# Design of a nanobody interface on the antitoxin HigA from Bacteroidales

## The covered surface

The nanobody covers a mixed surface. On one side lies a helical stretch rich in glutamate. Beside it run loops lined with proline, leucine and aromatic residues, and at the far edge a second helical patch offers methionine, arginine and histidine. A binder here must satisfy negative charge and greasy surface at once.

The target is HigA, the antitoxin of a bacterial toxin–antitoxin pair; the chain modelled may be one domain of it. Every structure and every binding effect described here is computed, not measured, and may be wrong.

Target sequence: MNTQTRHFFDPAKLPAVYHPGETLYEKLQEMGMEVKEFATKISIPEEVIVSVIKGQGSITPKMAETFEMITKIPAYMWLRHQKSYDDFIARKKTSL

Starting nanobody sequence: EVQLVESGGGLVQAGGSLRLSCVASGIDFGLYYMAWYRQPPGNERDWVATILLKRTFYADSVKGRFTVSRDNAKNTLYLQMNSLEPEDTATYYCWDYFFDIWGQGTLVTVSS

Modelled complex:
Amino acid sequence: MNTQTRHFFDPAKLPAVYHPGETLYEKLQEMGMEVKEFATKISIPEEVIVSVIKGQGSITPKMAETFEMITKIPAYMWLRHQKSYDDFIARKKTSL
Amino acid sequence: EVQLVESGGGLVQAGGSLRLSCVASGIDFGLYYMAWYRQPPGNERDWVATILLKRTFYADSVKGRFTVSRDNAKNTLYLQMNSLEPEDTATYYCWDYFFDIWGQGTLVTVSS
């Protein structure tokens, strides 16, 4: 038994890391804001935002800045979440 | 500076209930990836429960007795503990994935 691994919830051992688009959608629901309205406010085409929410599109640095303006979630956290998701997906592919 | 402060611990008889709180300060946007851990006296810190967005996950030893939840209007994570057993005696810690920070802990003692 390795006592050090039992002291921490290791981020690499999360049961799953979900696409940051799920976080975006949940935050918009909390704010009572529709996806169409959000896309208009940040001047990004709705289909691009929908792609992110569905987990198909990645959050770019420019997107992260505009997401922060509306959601107050810092841009660096959006990008960290995107990287964590990408790393999680890469690990799943190598384990198959 | 983001800080986590646990509260709600105390002495309770077996079969009783407690609700722990973990309040985050220094943020205004909510909590999304959080977990509860516990450290029994003289033992390692063990995972208890995790909340990832709307999804919840529990250690086998607490399933059906403990419920994790959050209230982002108050930036607070909760752990509702029911049907407590002496083996649940521990210091309980909350943890935030994105900030990678821990609270100072709150002691729960369950007497038989």

Residues are numbered sequentially along each chain, not by an antibody scheme. In the starting design, CDR1 reaches the target's K72–M77 region through F29 and the acidic helix through Y32. CDR2 lies over P15, Y18 and E22–E26, and CDR3 meets P11, L14 and the M77–H81 patch. This design is the first baseline.

## Tyrosines of CDR1 and CDR3, and the edge of CDR2

The first design combines Y32F+Y97F. In the baseline, Y32 in CDR1 packs against the target's T23 and hydrogen-bonds to E30. Y97 in CDR3 packs on P11 and L14, hydrogen-bonds to S84, and makes a backbone hydrogen bond to R80. The pair is predicted to bind worse, and the baseline stands. F32 now leans on target I73 and M77, while F97 keeps the backbone bond and packs on L14, R80, H81 and S84. Losing two hydroxyls, and with them the bonds to E30 and S84, probably costs more than the new packing returns.

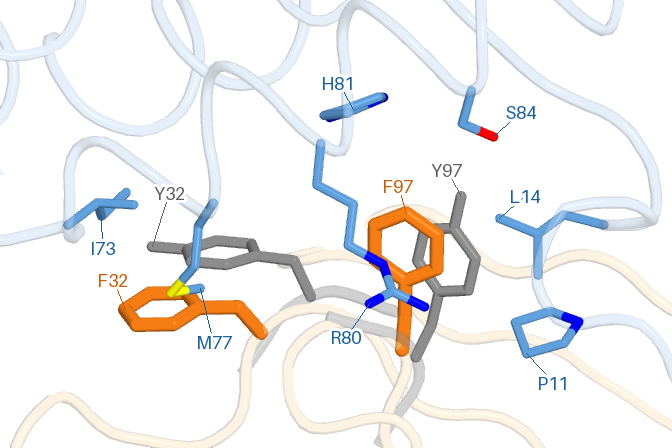
Close-up of Y32F and Y97F, with the old side chains in gray, the new ones in orange and the target's P11, L14, I73, M77, R80, H81 and S84 in blue. The close-ups each come from a single predicted structure, whose polar contacts are dashed; a bond that most other predictions lack is treated as absent in the text.

Y32F+F57W keeps the CDR1 mutation but pairs it with one in CDR2, where F57 packs on target P15. This design, too, is predicted to bind worse than the baseline, which is retained. The model does not place either new side chain reliably. The lost hydroxyl at position 32 may again contribute, but the larger tryptophan cannot be excluded as a cause.

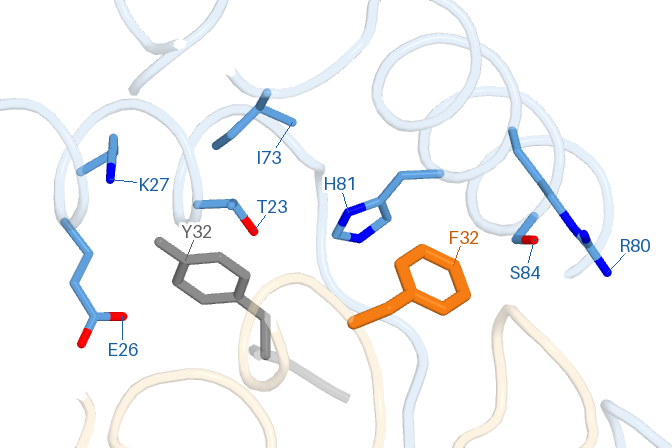
Close-up of Y32F, with the target's T23, E26, K27, I73, R80, H81 and S84.

L52R+F57N changes two hydrophobic CDR2 residues. L52 packs on the target's P15 and Y18, and F57 on P15. The exchange is predicted to be damaging, so the baseline is unchanged. R52 still rests on Y18 but leaves P15, and N57 has no lasting contact. Two polar side chains probably suit this greasy patch poorly, though the design does not separate them.

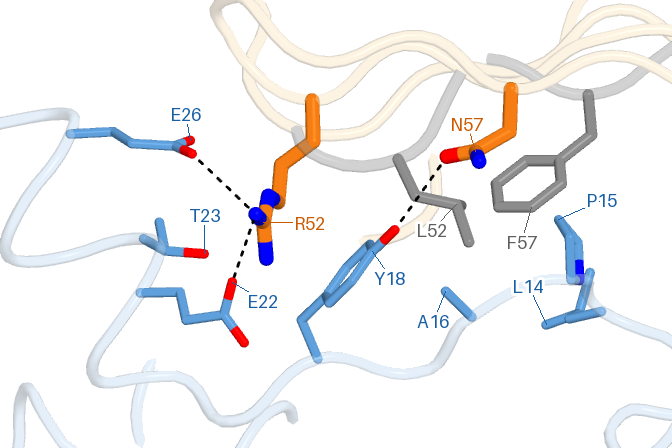
Close-up of L52R and F57N, with the target's L14, P15, A16, Y18, E22, T23 and E26.

T50Q+Y97Q joins a CDR2 position with no steady contact to Y97, whose contacts with P11, L14, R80 and S84 are described above. The baseline survives this comparison as well: the design is predicted to bind worse. Neither glutamine has a dependable modelled position. The loss of an aromatic ring beside P11 and L14 is a plausible cause, but T50Q may share in it.

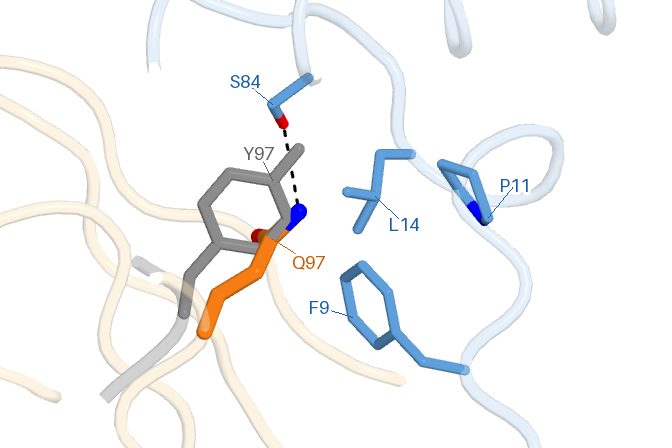
Close-up of Y97Q, with the target's F9, P11, L14 and S84.

## R55 and its surroundings

In K54E+R55M, both mutations remove positive charge from CDR2. K54 only grazes the target's E26, whereas R55 packs on Y18 and forms a salt bridge with E22. The design is predicted to bind far worse, and is set aside. The new side chains cannot be placed with confidence, but charge offers a likely reason: a glutamate is added, and an arginine lost, opposite an acidic helix.

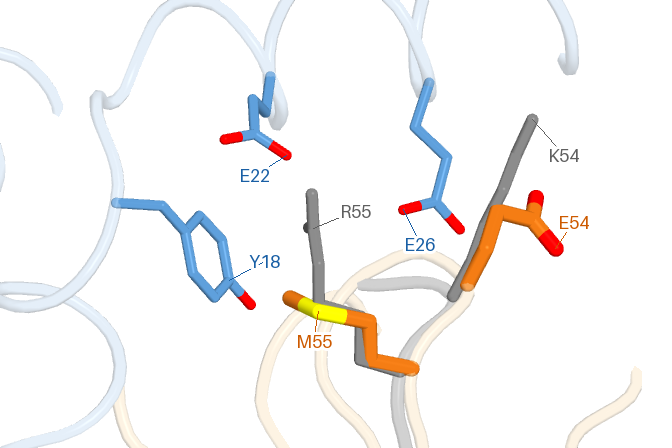
Close-up of K54E and R55M, with the target's Y18, E22 and E26.

F29L+R55Y reaches both ends of the interface. F29 in CDR1 packs on the target's K72, I73, P74 and M77 and makes a backbone hydrogen bond to K27; R55 holds Y18 and E22. Together the mutations are predicted to be damaging, and the baseline remains. Their new contacts are unclear. Tyrosine cannot replace arginine's charge opposite E22, which may explain part of the loss, while the share due to F29L is unknown.

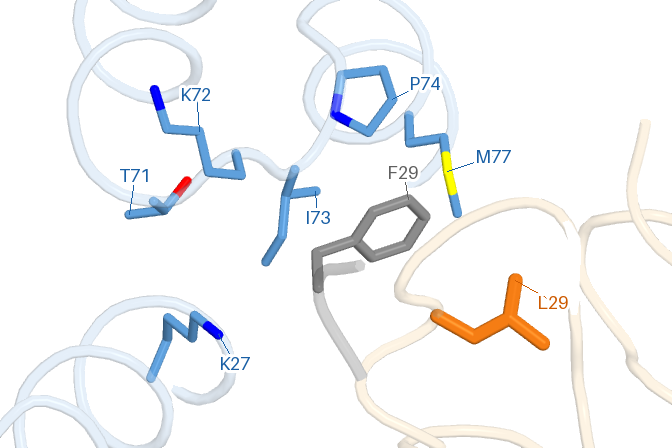
Close-up of F29L, the variant laid onto the earlier design's pose, with the target's K27, T71, K72, I73, P74 and M77.

T50S+F99Y is a conservative pair. T50 has no steady contact, and F99 in CDR3 packs on target M77. The design is predicted to be tolerated, binding about as well as the baseline, which is kept. Y99 stays on M77 and S50 just reaches P11. The pose moves: L53 trades E26 for Y18, K54 gains E26, Y33 loses its hydrogen bond to H81, and W95 leaves F9. Tyrosine retains the aromatic ring, which probably preserves the M77 contact.

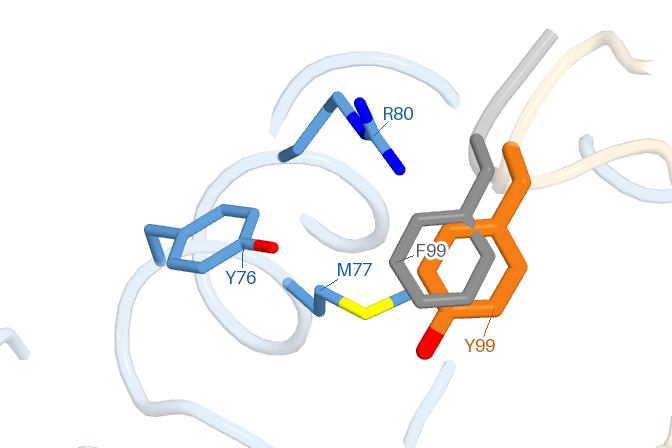
Close-up of F99Y, with the target's Y76, M77 and R80.

L52M+R55L places new hydrophobic side chains at neighboring contact sites. L52 touches P15 and Y18; R55 touches Y18 and pairs with E22. Prediction places this design below the baseline, with worse binding, and it is not carried forward. No reliable contacts are modelled for M52 or L55. Leucine cannot form the salt bridge to E22, a likely cost, but the effect of L52M alone remains open.

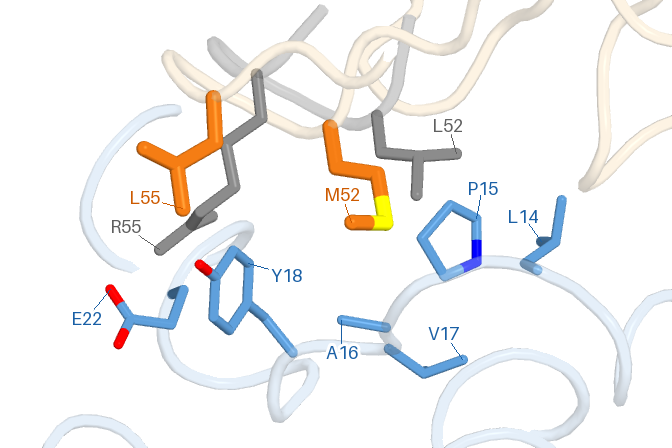
Close-up of L52M and R55L, with the target's L14, P15, A16, V17, Y18 and E22.

## The CDR3 tip and the center of the paratope

F98M is a single mutation at the tip of CDR3. F98 packs on the target's M77 and H81, and its backbone hydrogen-bonds to R80. The mutation is predicted to be advantageous, and the design with M98 becomes the baseline. M98 keeps M77 and the backbone bond but gives up H81. As the pose shifts, Y33 gains P15 and T23 and W47 gains P11, while Y33 loses its bond to H81, F57 leaves P15 and W95 leaves F9. Methionine's flexible, unbranched chain may allow this rearrangement.

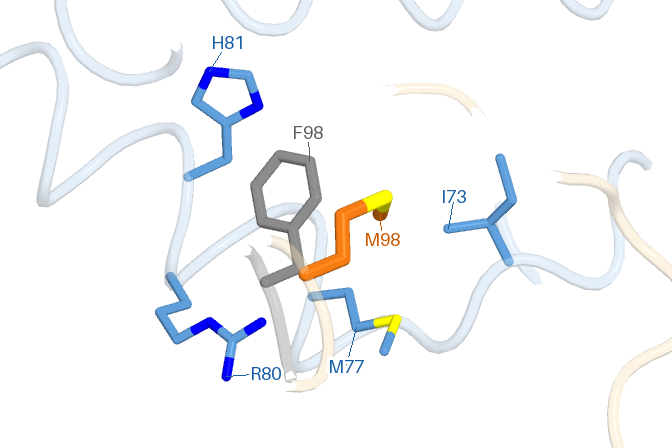
Close-up of F98M, with the target's I73, M77, R80 and H81.

D28Y+R55Y replaces two charged residues. D28 in CDR1 packs on the target's K72, and R55 again spans Y18 and E22. Against the M98 baseline, the design is predicted to bind far worse, and is dropped. The model leaves both tyrosines without a trustworthy position. Loss of charge opposite K72 and E22 is a reasonable explanation, with the two sites unresolved.

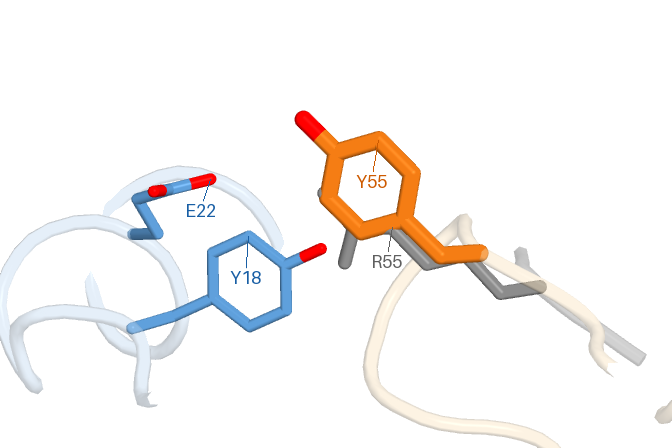
Close-up of R55Y, with the target's Y18 and E22.

L31R+L52I combines a CDR1 residue without steady contact and a CDR2 residue that now packs on the target's L14, P15 and Y18. The pair is predicted to bind better, so both mutations enter the baseline. R31 still has no steady contact, and I52 holds P15 and Y18. Y33 gains F9, L14 and a hydrogen bond to the backbone of Y18, losing P15 and its bond to T23; F29 loses its backbone bond to K27. Isoleucine probably suits the site because it remains hydrophobic, but the gain cannot be assigned to either mutation.

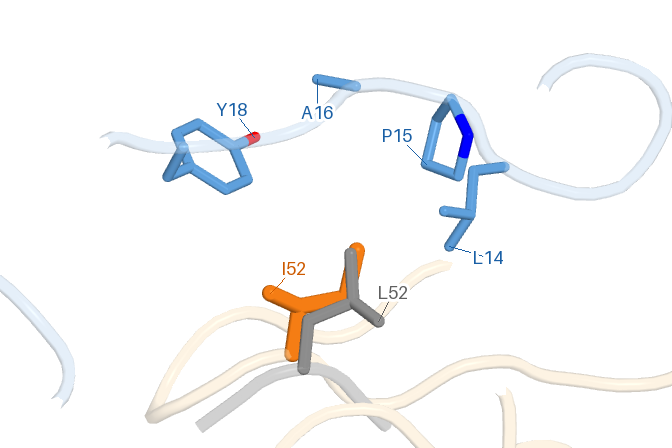
Close-up of L52I, with the target's L14, P15, A16 and Y18.

Y32S+Y33I removes two adjacent CDR1 tyrosines. Y32 packs on the target's T23, E26 and E30 and hydrogen-bonds to E30. Y33 packs on F9, L14 and H81, with hydrogen bonds to H81 and to the backbone of Y18. Their replacement is predicted to be severely damaging, and the baseline holds. No dependable new contacts emerge. Both rings are lost, and isoleucine cannot hydrogen-bond through its side chain, so packing and polar contacts probably suffer together.

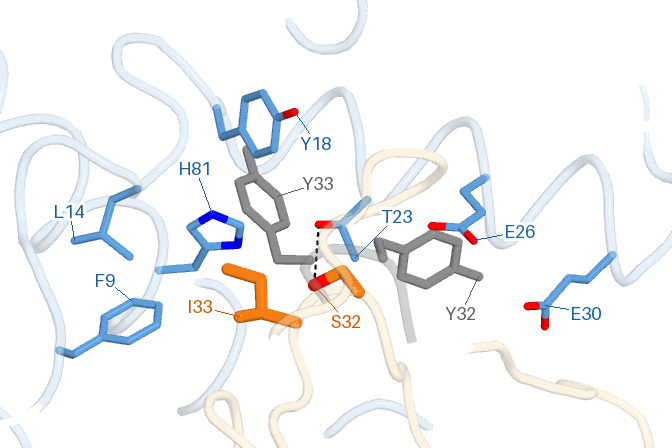
Close-up of Y32S and Y33I, with the target's F9, L14, Y18, T23, E26, E30 and H81.

## CDR2 against Y18 and the acidic helix

R55H tests position 55 alone, where arginine packs on target Y18 and bridges to E22. The mutation is predicted to be strongly damaging; R55 stays in the baseline. H55 still packs on Y18, but the salt bridge disappears, as does the one between the binder's R70 and the target's E30. Histidine is usually neutral near physiological pH, so lost charge pairing is the likely reason.

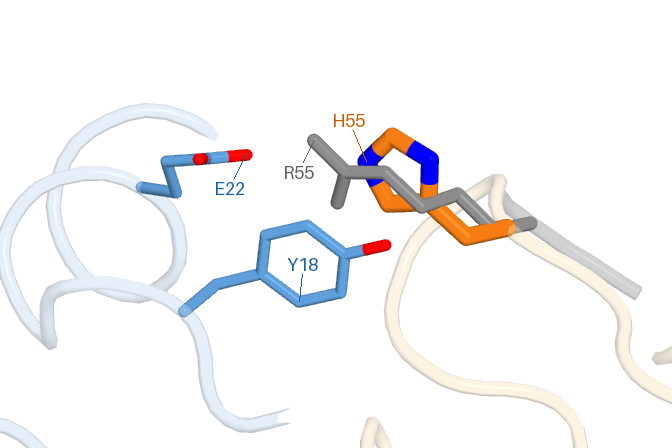
Close-up of R55H, with the target's Y18 and E22.

L53W enlarges a neighboring CDR2 side chain that packs on the target's E22, T23 and E26. This single mutation is predicted to bind far worse than the baseline and is rejected. W53 contacts T23, K27 and I73 in a shifted pose. Y32 loses E26 and E30, including its hydrogen bond, and turns to M77 and H81, where it forms another. The bulk of tryptophan probably forces this rearrangement.

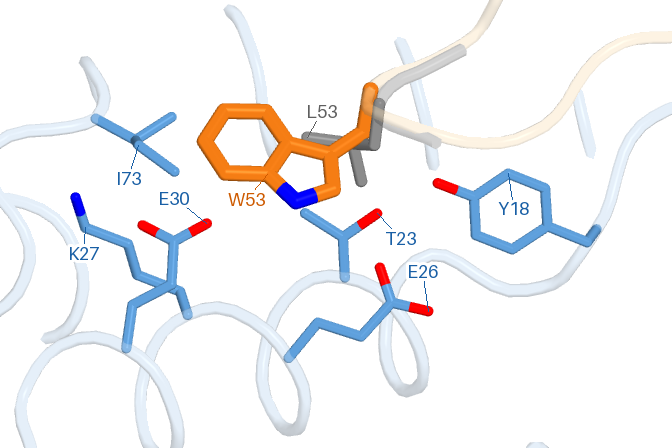
Close-up of L53W, the old binder laid onto the new pose, with the target's Y18, T23, E26, K27, E30 and I73.

Y33I+R55K alters a central tyrosine and the arginine that faces E22. Y33 contacts F9, L14, H81 and the Y18 backbone; R55 contacts Y18 and E22. This combination is predicted to be far worse, leaving the baseline intact. Neither replacement is confidently placed. Lysine retains positive charge, so charge loss does not explain this result; the missing tyrosine may matter, but R55K is not cleared.

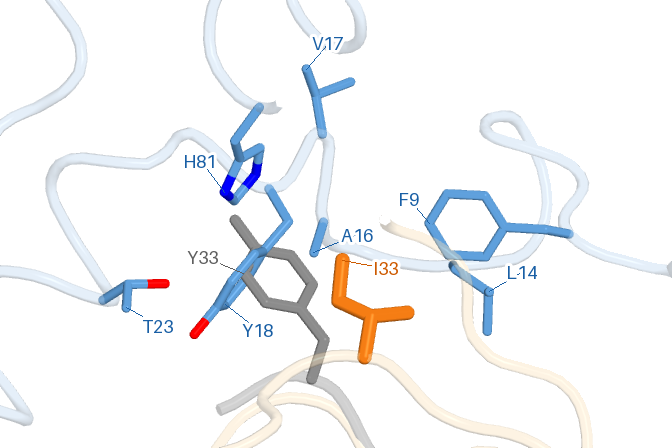
Close-up of Y33I, with the target's F9, L14, A16, V17, Y18, T23 and H81.

T50F+F99Q adds an aromatic ring in CDR2 and removes one from CDR3. T50 has no steady contact, while F99 packs on target M77. The design is predicted to bind far worse, and the baseline is preserved. F50 does reach L14 and P15, and L53 gains Y18, but Q99 scarcely meets M77. F29 also leaves K72 and I73, and Y32 no longer packs on E30. Polar glutamine is probably a poor partner for M77, although T50F may contribute.

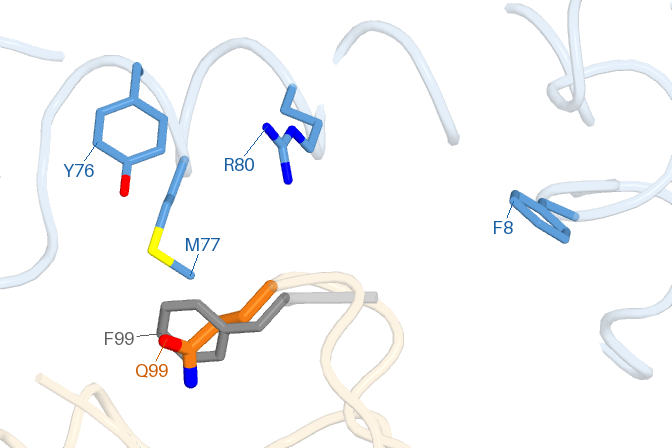
Close-up of F99Q, with the target's F8, Y76, M77 and R80.

## The outer edges and the CDR2 core

F29Y+D100P changes CDR1 and CDR3. F29 packs on the target's K72, I73, P74 and M77. D100 forms a salt bridge with R6, packs on R6, H7 and F8, and hydrogen-bonds to the backbone of H7; its own backbone bonds to R6. The pair is predicted to be advantageous, and both mutations join the baseline. Y29 keeps K72, I73 and P74, while P100 has no steady contact. The pose shifts: Y37 gains P11 and a hydrogen bond to the backbone of F8, and W47 gains F8. Y33 leaves F9, F57 leaves P15, and R70 loses its salt bridge with E30. These gains may compensate for the lost D100 contacts, but the contacts do not settle why the design improves or which mutation helps.

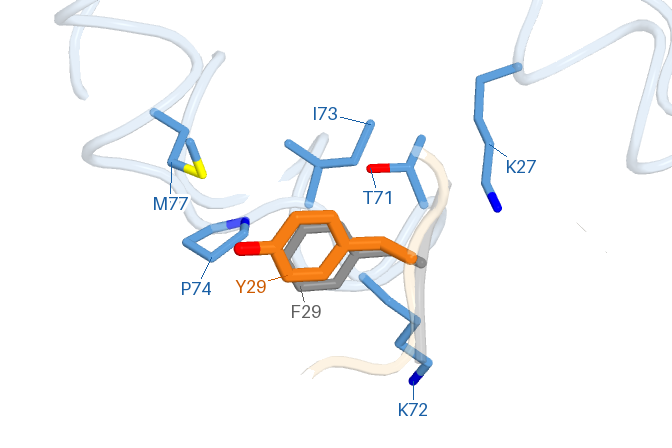
Close-up of F29Y, with the target's K27, T71, K72, I73, P74 and M77.

I52E places a charge at the CDR2 site where I52 packs on target Y18. Alone, it is predicted to be highly damaging, and I52 is retained. The position of E52 is uncertain. A charged side chain probably loses the hydrophobic match that isoleucine makes with Y18.

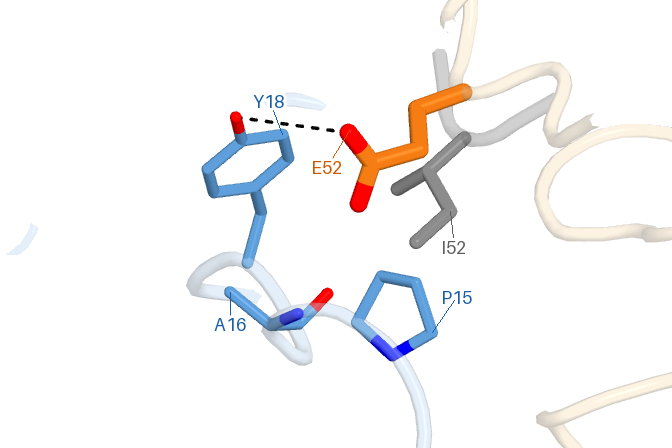
Close-up of I52E, with the target's P15, A16 and Y18.

L53W+F57M revisits position 53 in the present baseline. L53 packs on the target's Y18, E22, T23 and E26, and F57 on F8. The design is predicted to bind far worse, and neither mutation is adopted. W53 contacts E26 and E30, while M57 hardly meets A16. W47 gains P15, R55 gains a salt bridge with E26 and M98 gains M77, yet Y29 loses I73 and P74, and Y32 loses E26. As in the single mutation, tryptophan's size is a likely problem; the effect of F57M is not isolated.

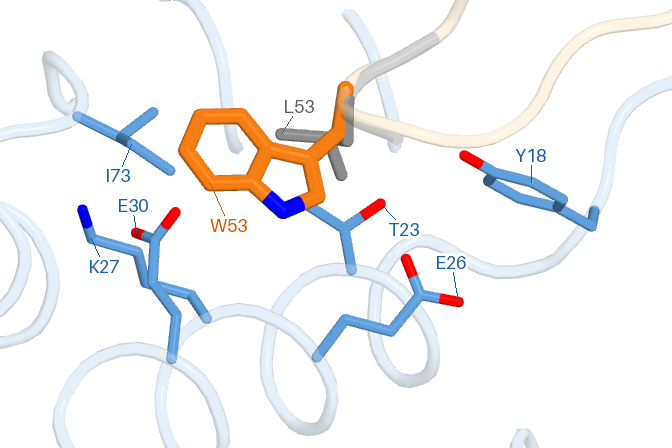
Close-up of L53W, the old binder laid onto the new pose, with the target's Y18, T23, E26, K27, E30 and I73.

The best design therefore carries F29Y, L31R, L52I, F98M and D100P. It is predicted to bind far better than the starting nanobody, with a confidently modelled interface.

Final nanobody sequence: EVQLVESGGGLVQAGGSLRLSCVASGIDYGRYYMAWYRQPPGNERDWVATIILKRTFYADSVKGRFTVSRDNAKNTLYLQMNSLEPEDTATYYCWDYMFPIWGQGTLVTVSS

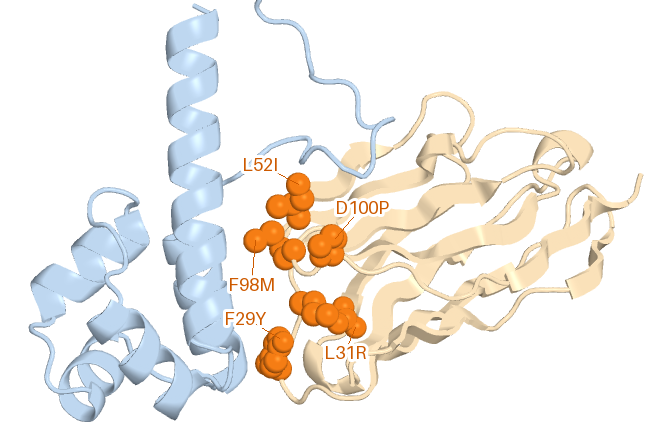
The whole final complex, with the target in pale blue, the binder in pale orange and the side chains that differ from the start as orange spheres.

## What this target wants from a binder

The predictions favor a positive charge facing the acidic helix. Arginine at binder position 55 is the clearest case: it packs on target Y18 and pairs with E22, and R55H alone is strongly damaging. Every other replacement there also appears in a losing design, though always with a second mutation.

Beside it, position 52 favors a compact hydrophobic residue against Y18. Isoleucine belongs to an improved pair, and glutamate alone is highly damaging. Position 53 favors leucine over tryptophan, which is predicted to fail both alone and in combination.

In CDR1, the predictions support keeping Y32 for E30, and Y33 for L14, H81 and the Y18 backbone. Their replacements all lose, but none is tested alone. An aromatic residue at position 29 suits the K72–P74 edge; tyrosine appears in an improved pair, without proof that it causes the gain.

In CDR3, methionine at position 98 is favored on its own evidence. An aromatic residue at position 99 appears suitable against M77, and tyrosine at position 97 is worth keeping near L14, although both suggestions rest on paired mutations. The advice is to avoid negative charge or excess bulk in the center of CDR2, and not to give up the arginine opposite E22 for more hydrophobic surface.